An exposed phenylalanine on a short helix is the most distinctive residue of this site on bacterial aspartate 1-decarboxylase. The binder is an antibody Fv, numbered sequentially along each chain. None of these designs has been made or assayed, so every structure and binding effect is a prediction.

Target: MKKSFLSSKIHKATVTDTQLDYEGSCEIDISLLNAAGISVHEKVDIYNITNGERFTTYAIEGKPETGNICLNGACCHKASIGDKIIICTYADMDIKEIKNHKPKIIHVDDKNRILDSNNFDNMSLVE

Starting Fv: VH: QVQLQESGPGLVKPSQTLSLTCSFSGFSLSEPGVGVGWIRQPSGKGLEWLAYINWLDKKRYNPSLKSRLTISKDTSKNQVSLKITSVTAADTAVYFCARIYYTNLDYWGQGTLVTVSS VL: DIQMTQSTSSLSASVGDRVTITCRASQRIYNRLAWYQQKPGKAVKLLIYYAKWPRSGVPSRFSGSGSGTDYTLTISSLQQEDFATYFCQQFNNGRITFGQGTKLEIK

Here is the predicted structure of the unmutated complex.
């Protein structure tokens, strides 16, 4: 029996760009994806703290160490540049795995720079 | 305009302690994601990482040299210091400091030559 | 510790050549790999970070590729100013290691 559990979270990130005419996606600085353990093309659920909107898209690779988070396509109607968002992923886990599961949660500043000390020494095992 | 400058003694006698200072400008060690590392290069040889320190005062050392190394920072002076104890001729090298931004060394100093000789 | 191997220590080429420099890690490094250029009398210069991303101002003829343990720096059309020593570098588990370097010389 499998249940859905939080796998990864980027907490209180800032939307830096929107591109309505692009294919639906969320372009995310790859250093943030790696730190949070989120794969390119992985499904992401996004919760907009600023306006209360919630939506789903998928992650695509953005230029590392820029702090850029760009919402593409129809999700641009659900967020504006400067909005604070939570980016989450979920994984289906066997009930036996739950006891050992720890979600990967990273915190960022208002320029989307990673605040957690382990990101110099220890990286996510995302391939 | 990020700049780093190494300073050191030039010549050190065997068994003494080598002290190096990295003075930098254009950034602060209080900025998230930022660190300063030390790298050395013996004449005609490759690069060897020695140590780094980051904005949270987290310190890491090359395991083969860890017992001889001490790194520290003074954020208010924009300086990072490295000490290497009990030096030998094998410690003769050009010593660089470099800014670390997350996992890469994006700005380097010009290096300072240190010679260990009787 | 993760060892970084650049199997070619010296490589001769002519202006206009396509040059490939390889770097192999002793274990997976998750694309946390950078390429550096070193010339005598000049500061060491970061070219490529995260395996494939050029630093701002790096000429477009420089590119990086690879994943897992095998990584490559390519210079698509060699220029006179590209004769230098090239190092790869990894940063995982709180430790930094460099390859031994590949010196690129005029043929």
């Amino acid at each position: 029996m499998k249940k859905s559990f939080l796998s990864s979270k980027i907490h209180k990130a800032t939307v830096t760009d929107t591109q309505l005419d692009y294919e639906g996606s969320c372009e995310i600085d790859i250093s943030l994806l790696n730190a949070a353990g989120i794969s390119v093309h992985e499904k992401v659920d996004i919760y907009n703290i600023t306006n209360g909107e919630r939506f789903t898209t998928y992650a695509i690779e953005g230029k590392p160490e820029t702090g850029n988070i760009c919402l593409n396509g129809a999700c641009c109607h659900k967020a504006s540049i400067g909005d604070k968002i939570i980016i989450c992923t979920y994984a289906d886990m066997d009930i036996k795995e739950i006891k050992n599961h720890k979600p990967k949660i990273i915190h960022v500043d208002d320029k989307n720079r990673i605040l957690d000390s382990n990101n110099f020494d220890n990286m996510s095992l995302v391939e | 305009q990020v700049q780093l400058q190494e300073s050191g003694p030039g010549l050190v006698k065997p068994s003494q302690t080598l002290s190096l200072t990295c003075s930098f400008s254009g950034f602060s060690l209080s900025e998230p994601g930022v660190g300063v590392g030390w790298i050395r290069q013996p004449s005609g040889k490759g690069l060897e990482w020695l140590a780094y320190i980051n904005w949270l005062d987290k310190k890491r050392y090359n395991p083969s040299l860890k017992s001889r190394l001490t790194i520290s920072k003074d954020t208010s002076k924009n300086q990072v210091s490295l000490k290497i104890t009990s030096v030998t001729a094998a410690d003769t090298a050009v010593y660089f400091c470099a800014r670390i931004y997350y996992t890469n060394l994006d700005y380097w100093g010009q290096g300072t030559l240190v010679t260990v000789s009787s | 510790d993760i060892q970084m191997t650049q199997s070619t220590s010296s490589l001769s080429a002519s202006v206009g050549d396509r040059v490939t420099i390889t770097c192999r890690a002793s274990q997976r490094i998750y694309n946390r790999l950078a390429w550096y250029q070193q010339k005598p009398g000049k500061a060491v210069k970061l070219l490529i970070y995260y395996a494939k991303w050029p630093r701002s101002g790096v000429p477009s003829r420089f590119s990086g590729s690879g994943s897992g343990t095998d990584y490559t720096l390519t210079i698509s059309s060699l220029q006179q100013e590209d004769f230098a020593t090239y190092f790869c570098q990894q940063f995982n588990n709180g430790r930094i290691t460099f390859g031994q370097g590949t010196k690129l010389e005029i043929k």

At the start, heavy Asn54, Trp55, Ile100 and Tyr102 and light Phe91 surround that phenylalanine, target Phe120. Heavy Lys58 and Arg60 form salt bridges with target Asp121 next door, while light CDR2 lies along target Glu61 to Glu65.

## Heavy Trp55 to tyrosine

With tyrosine in place of heavy Trp55, predicted affinity is lower than for the starting design. This CDR2 tryptophan rests against target Leu115 and Phe120, and the mutant has no reliably modelled binding mode. The smaller, more polar ring probably covers that hydrophobic pair less well.

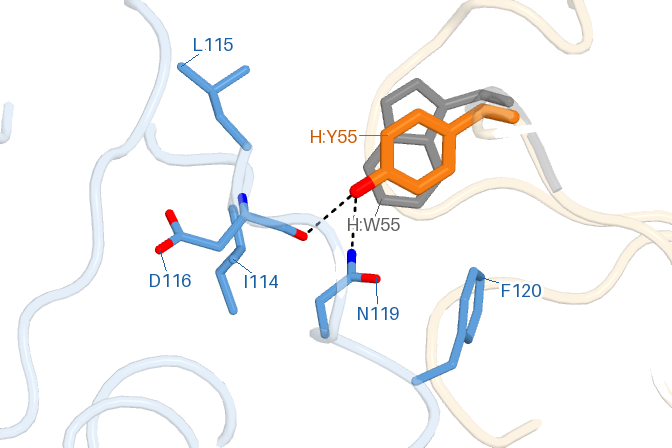
Tyrosine (orange) in place of heavy Trp55 (gray), with target residues including Leu115 and Phe120 in blue. These views use one predicted model apiece and draw its polar contacts as dashes; a bond that most other predictions lack is treated as absent in the text.

## Heavy Val34 to asparagine

Asparagine in place of heavy Val34 leaves predicted affinity about the same. The CDR1 valine only grazes target Phe120, and asparagine finds no lasting partner, so little seems to be at stake. Valine stays.

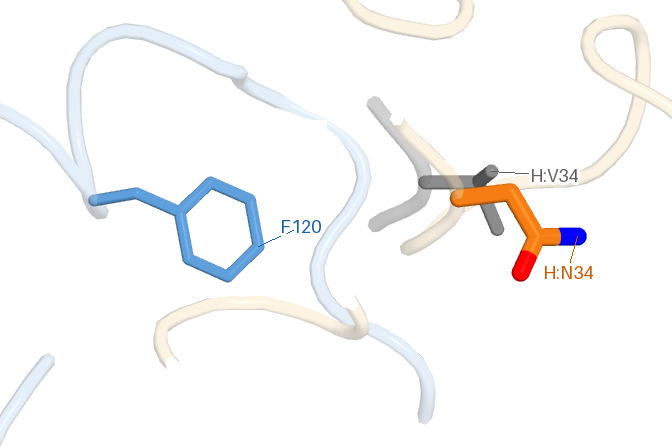
Asparagine in place of heavy Val34, with target Phe120.

## Heavy Asn54 to valine

The mutant with valine in place of heavy Asn54 underperforms badly in silico. The CDR2 asparagine sits against target Phe120, whereas the mutant cannot be placed with confidence. Valine may crowd the ring or deprive the loop of a polar group that shapes it.

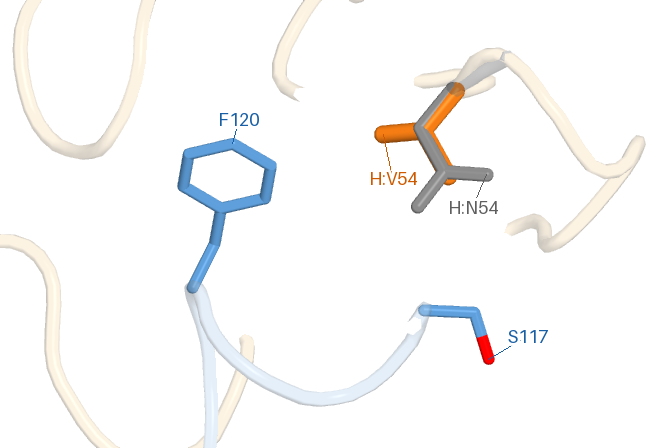
Valine in place of heavy Asn54, with target Ser117 and Phe120.

## Heavy Asn54 to leucine

Leucine in place of heavy Asn54 also gives much lower predicted affinity, again without a dependable model of the complex. Leucine is nearer to asparagine in shape, so the two results together suggest that the small polar amide matters, even beside a group as hydrophobic as target Phe120.

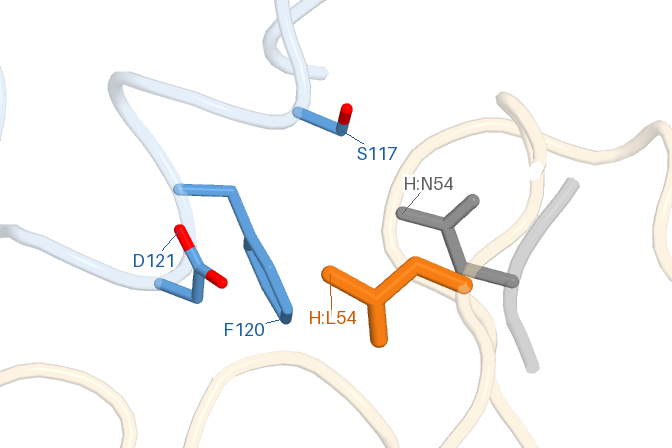
Leucine in place of heavy Asn54, with target Ser117, Phe120 and Asp121.

## Light Arg32 to tyrosine

With tyrosine in place of light Arg32, the mutant outperforms the starting design in silico and becomes the best design so far. The CDR1 arginine leans on target Met123, while tyrosine hydrogen bonds to target Asn34.

Light Tyr50 also gains a hydrogen bond to target Asn34, giving up contact with target Ser31 and Glu65. Heavy Glu31 gains a salt bridge to target Arg113, and heavy Asn54 loses its packing against target Phe120. An amide can both donate and accept hydrogen bonds, so pairing it with tyrosine hydroxyls plausibly helps, though the wider rearrangement may contribute.

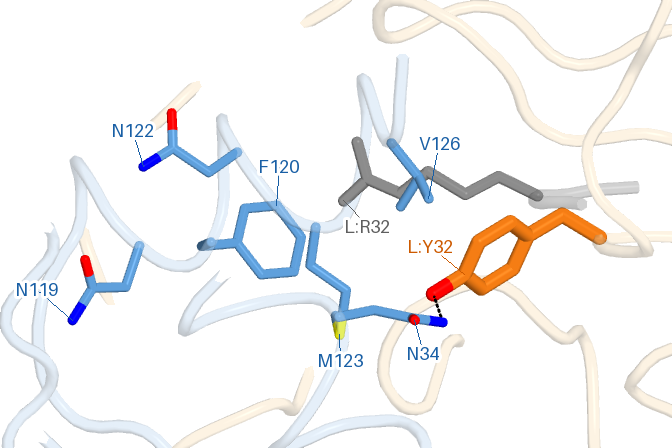
Tyrosine in place of light Arg32, with target residues including Asn34 and Met123.

## Heavy Asn104 to lysine

Lysine in place of heavy Asn104 performs about as well in silico as the best design so far, and is not kept. In CDR3, a hydrogen bond to target Glu65 becomes a salt bridge. Meanwhile heavy Glu31 loses its bridge to target Arg113, and heavy Lys58 its packing against target Asp121, which may cancel any gain.

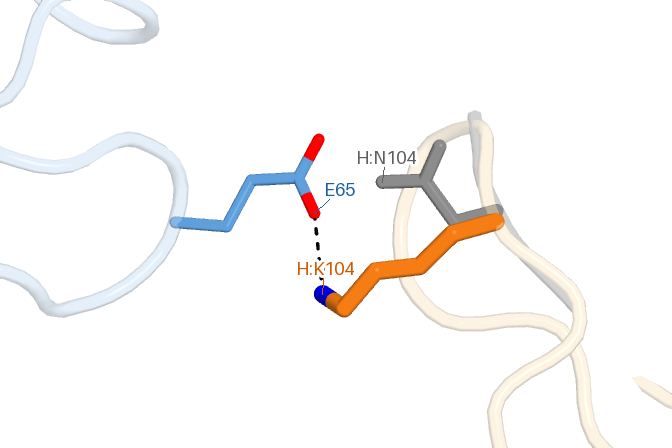
Lysine in place of heavy Asn104, with target Glu65.

## Heavy Pro32 to tyrosine

Tyrosine in place of heavy Pro32 makes no real difference to predicted affinity. The CDR1 proline contacts target Arg113 and Leu115. Tyrosine reaches target Arg113, Ile114 and Phe120 and hydrogen bonds to the Ile114 backbone. However, the heavy Glu31 salt bridge goes, as does packing by heavy Lys58 and Tyr101. It looks like an even trade, and proline stays.

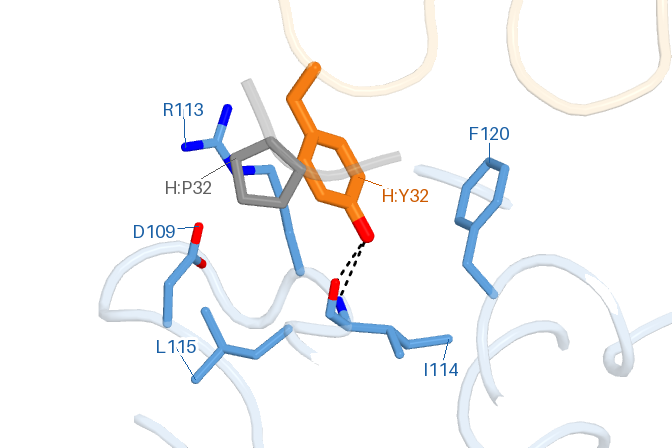
Tyrosine in place of heavy Pro32, with target residues including Arg113, Ile114, Leu115 and Phe120.

## Light Phe91 to serine

With serine in place of light Phe91, predicted affinity holds level. In the best design so far, this CDR3 ring only brushes target Ser124, and serine's contact with target Phe120 is just as faint. The heavy Glu31 bridge and heavy Lys58 packing disappear at no evident cost. The edit is set aside.

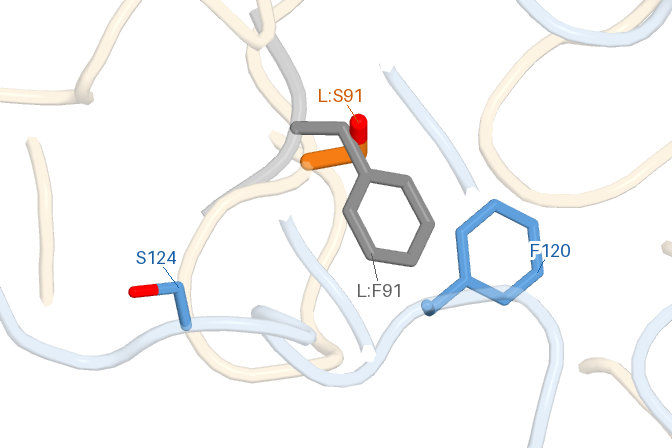
Serine in place of light Phe91, with target Phe120 and Ser124.

## Heavy Tyr102 to tryptophan

Tryptophan in place of heavy Tyr102 sends predicted affinity far lower. This CDR3 tyrosine nestles among target Ser31, Glu65, Ile114 and Met123 and hydrogen bonds to the Ile114 backbone. No trustworthy complex emerges for the mutant, perhaps because the bulkier indole cannot reproduce that fit.

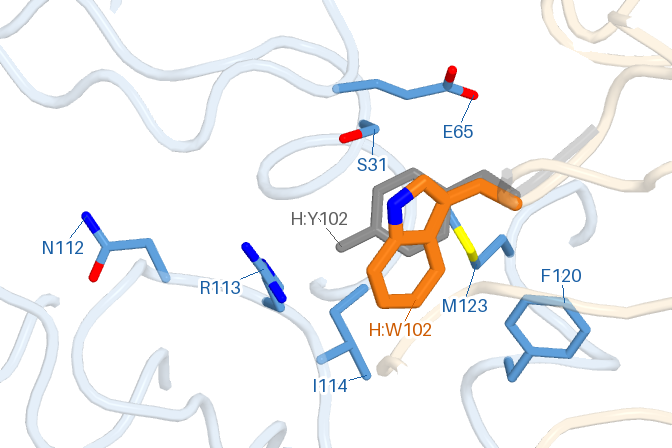
Tryptophan in place of heavy Tyr102, with target residues including Ser31, Glu65, Ile114 and Met123.

## Light Gly94 to leucine

Leucine in place of light Gly94 is neutral in silico and is not carried forward. The CDR3 glycine skims target Ser124 and leucine hardly reaches target Asp121, so the added hydrophobic surface apparently has little to bury itself against.

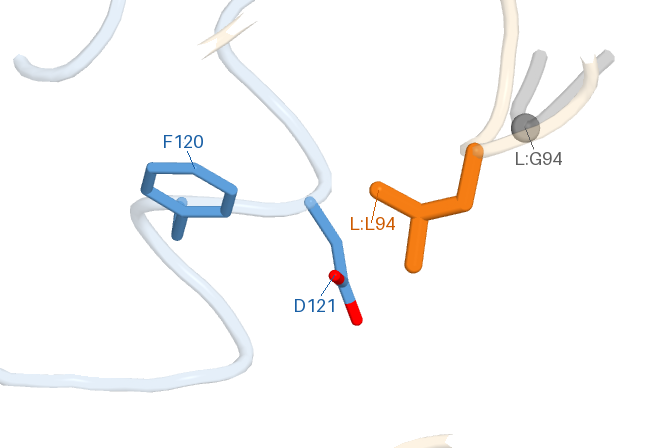
Leucine in place of light Gly94, with target Phe120 and Asp121.

## Heavy Pro32 to glutamate

With glutamate in place of heavy Pro32, the mutant underperforms by a wide margin in silico. Its placement is too uncertain to show what replaces proline's contacts with target Arg113 and Leu115. Since tyrosine is tolerated, charge is a likelier cause than size: despite the arginine, a carboxylate may sit poorly near target Leu115, Asp109 and Asp116.

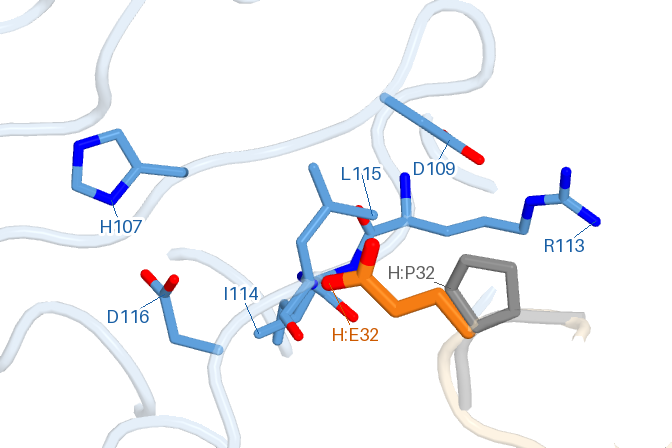
Glutamate in place of heavy Pro32, overlaid on the earlier design's pose, with target residues including Asp109, Arg113, Leu115 and Asp116.

## Light Phe91 to glycine

Glycine in place of light Phe91 leaves predicted affinity essentially unchanged, and is not kept. A marginal contact with target Ser124 gives way to one with Phe120. Heavy Tyr52 and Ile100 settle against target Phe120 and heavy Tyr102 against target Asn119, while heavy Lys58 loses its packing. As with serine, the ring appears dispensable.

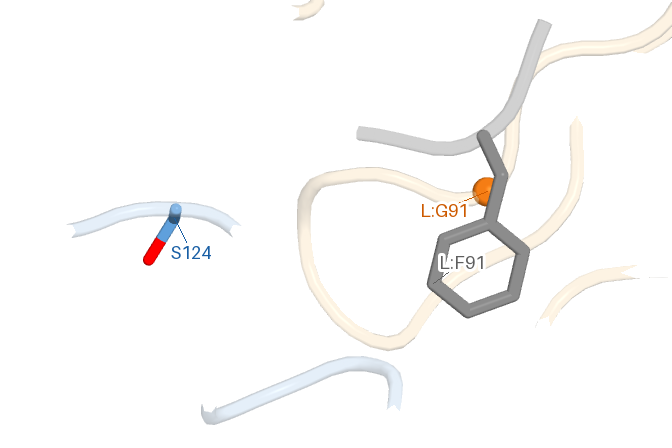
Glycine in place of light Phe91, with target Ser124.

## Heavy Lys58 to valine

The mutant with valine in place of heavy Lys58 roughly ties the best design so far in silico, so lysine stays. This CDR2 lysine lies against target Asp121 and forms a salt bridge with it, while valine makes no consistent contact. The heavy Glu31 bridge also goes, but heavy Tyr52, Asn54 and Ile100 close in on target Phe120, possibly compensating.

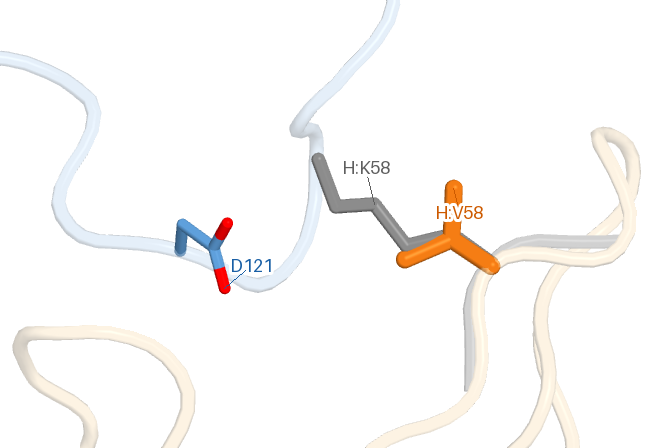
Valine in place of heavy Lys58, with target Asp121.

## Heavy Tyr102 to lysine

With lysine in place of heavy Tyr102, predicted affinity is much lower, and no convincing bound arrangement is found. Lysine could in principle pair with target Glu65, but it lacks the flat ring that fits between that residue and target Ile114. Together with the tryptophan result, this points to a need for tyrosine's particular shape and hydrogen bonding.

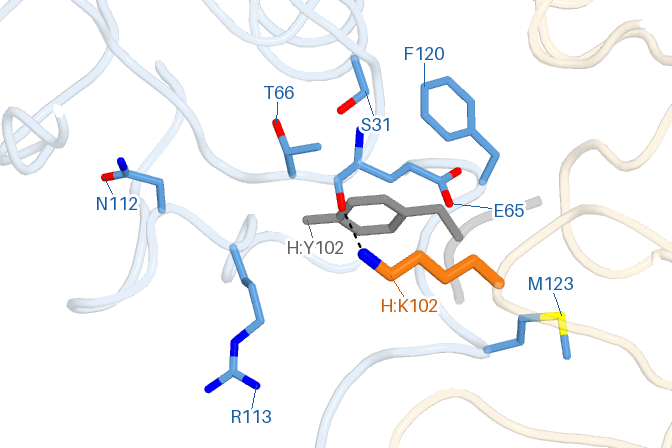
Lysine in place of heavy Tyr102, with target residues including Ser31, Glu65 and Met123.

## Heavy Gly33 to glutamine

Glutamine in place of heavy Gly33 gives a mutant that strongly outperforms the best design so far in silico and replaces it. The CDR1 glycine scarcely meets target Ile114, whereas glutamine hydrogen bonds to its backbone. Heavy Tyr101 gains contact with target Arg113, while target Asp121 loses its salt bridge with heavy Arg60 and its packing with heavy Lys58. A further anchor on the backbone that heavy Tyr102 already holds seems to be worth more than those contacts.

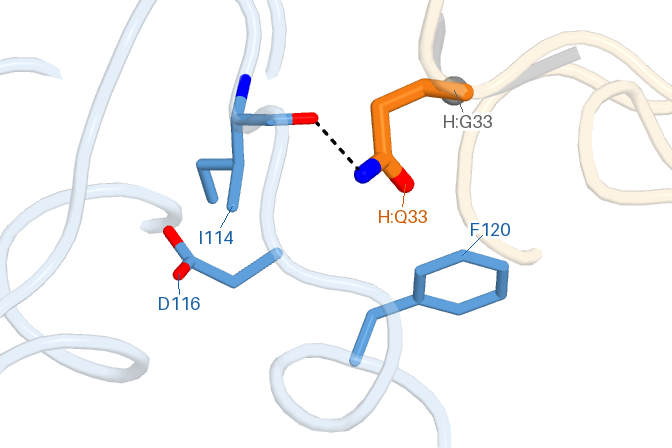
Glutamine in place of heavy Gly33, with target Ile114, Asp116 and Phe120.

## Light Gly94 to glutamate

With glutamate in place of light Gly94, predicted affinity hardly moves, and glycine is retained. Glycine now has no stable target contact, and glutamate brings its negative charge close to target Asp121. The contacts do not explain why this costs nothing, though solvent may screen the repulsion.

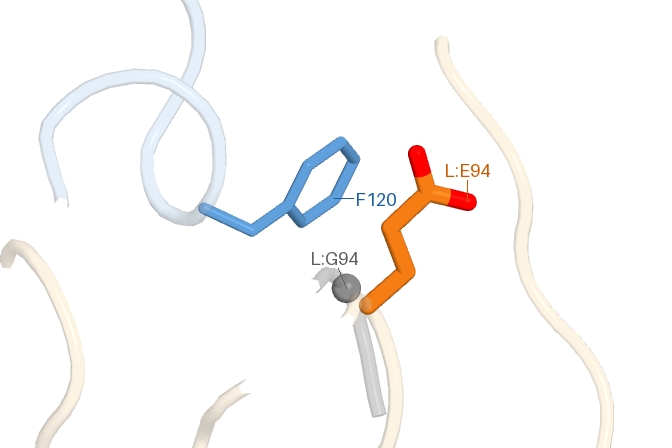
Glutamate in place of light Gly94, with target Phe120.

## What this target wants

The best design overall has tyrosine in place of light Arg32 and glutamine in place of heavy Gly33. Its predicted affinity is far higher than at the start, and its interface is confidently modelled.

Final Fv: VH: QVQLQESGPGLVKPSQTLSLTCSFSGFSLSEPQVGVGWIRQPSGKGLEWLAYINWLDKKRYNPSLKSRLTISKDTSKNQVSLKITSVTAADTAVYFCARIYYTNLDYWGQGTLVTVSS VL: DIQMTQSTSSLSASVGDRVTITCRASQRIYNYLAWYQQKPGKAVKLLIYYAKWPRSGVPSRFSGSGSGTDYTLTISSLQQEDFATYFCQQFNNGRITFGQGTKLEIK

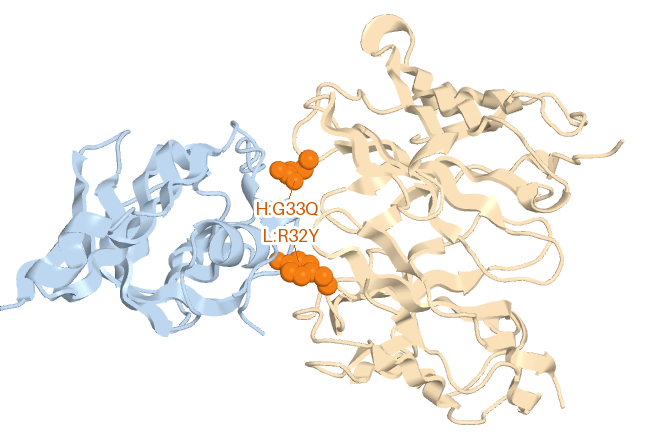
The whole final complex, with the target pale blue, the binder pale orange and the side chains that differ from the start as orange spheres.

The predictions favor hydrogen bonds to the backbone of target Ile114, from glutamine at heavy 33 and tyrosine at heavy 102, and to target Asn34, from tyrosines at light 32 and 50. They also favor keeping heavy Asn54 and Trp55, although both are probed only in the starting design and neither is a main contact in the final one. Light Tyr49, Lys52 and Trp53 cover target Glu61 to Glu65 with rings and a complementary charge, but no mutant tests them.

The edits to avoid, by prediction, are aliphatic side chains at heavy 54, tyrosine at heavy 55, tryptophan or lysine at heavy 102, and glutamate at heavy 32, where proline or tyrosine serves. Heavy 34, 58 and 104 and light 91 and 94 accept the edits tried without benefit. Overall, the predictions reward well-placed neutral hydrogen bonds and fitted aromatic rings more than additional salt bridges.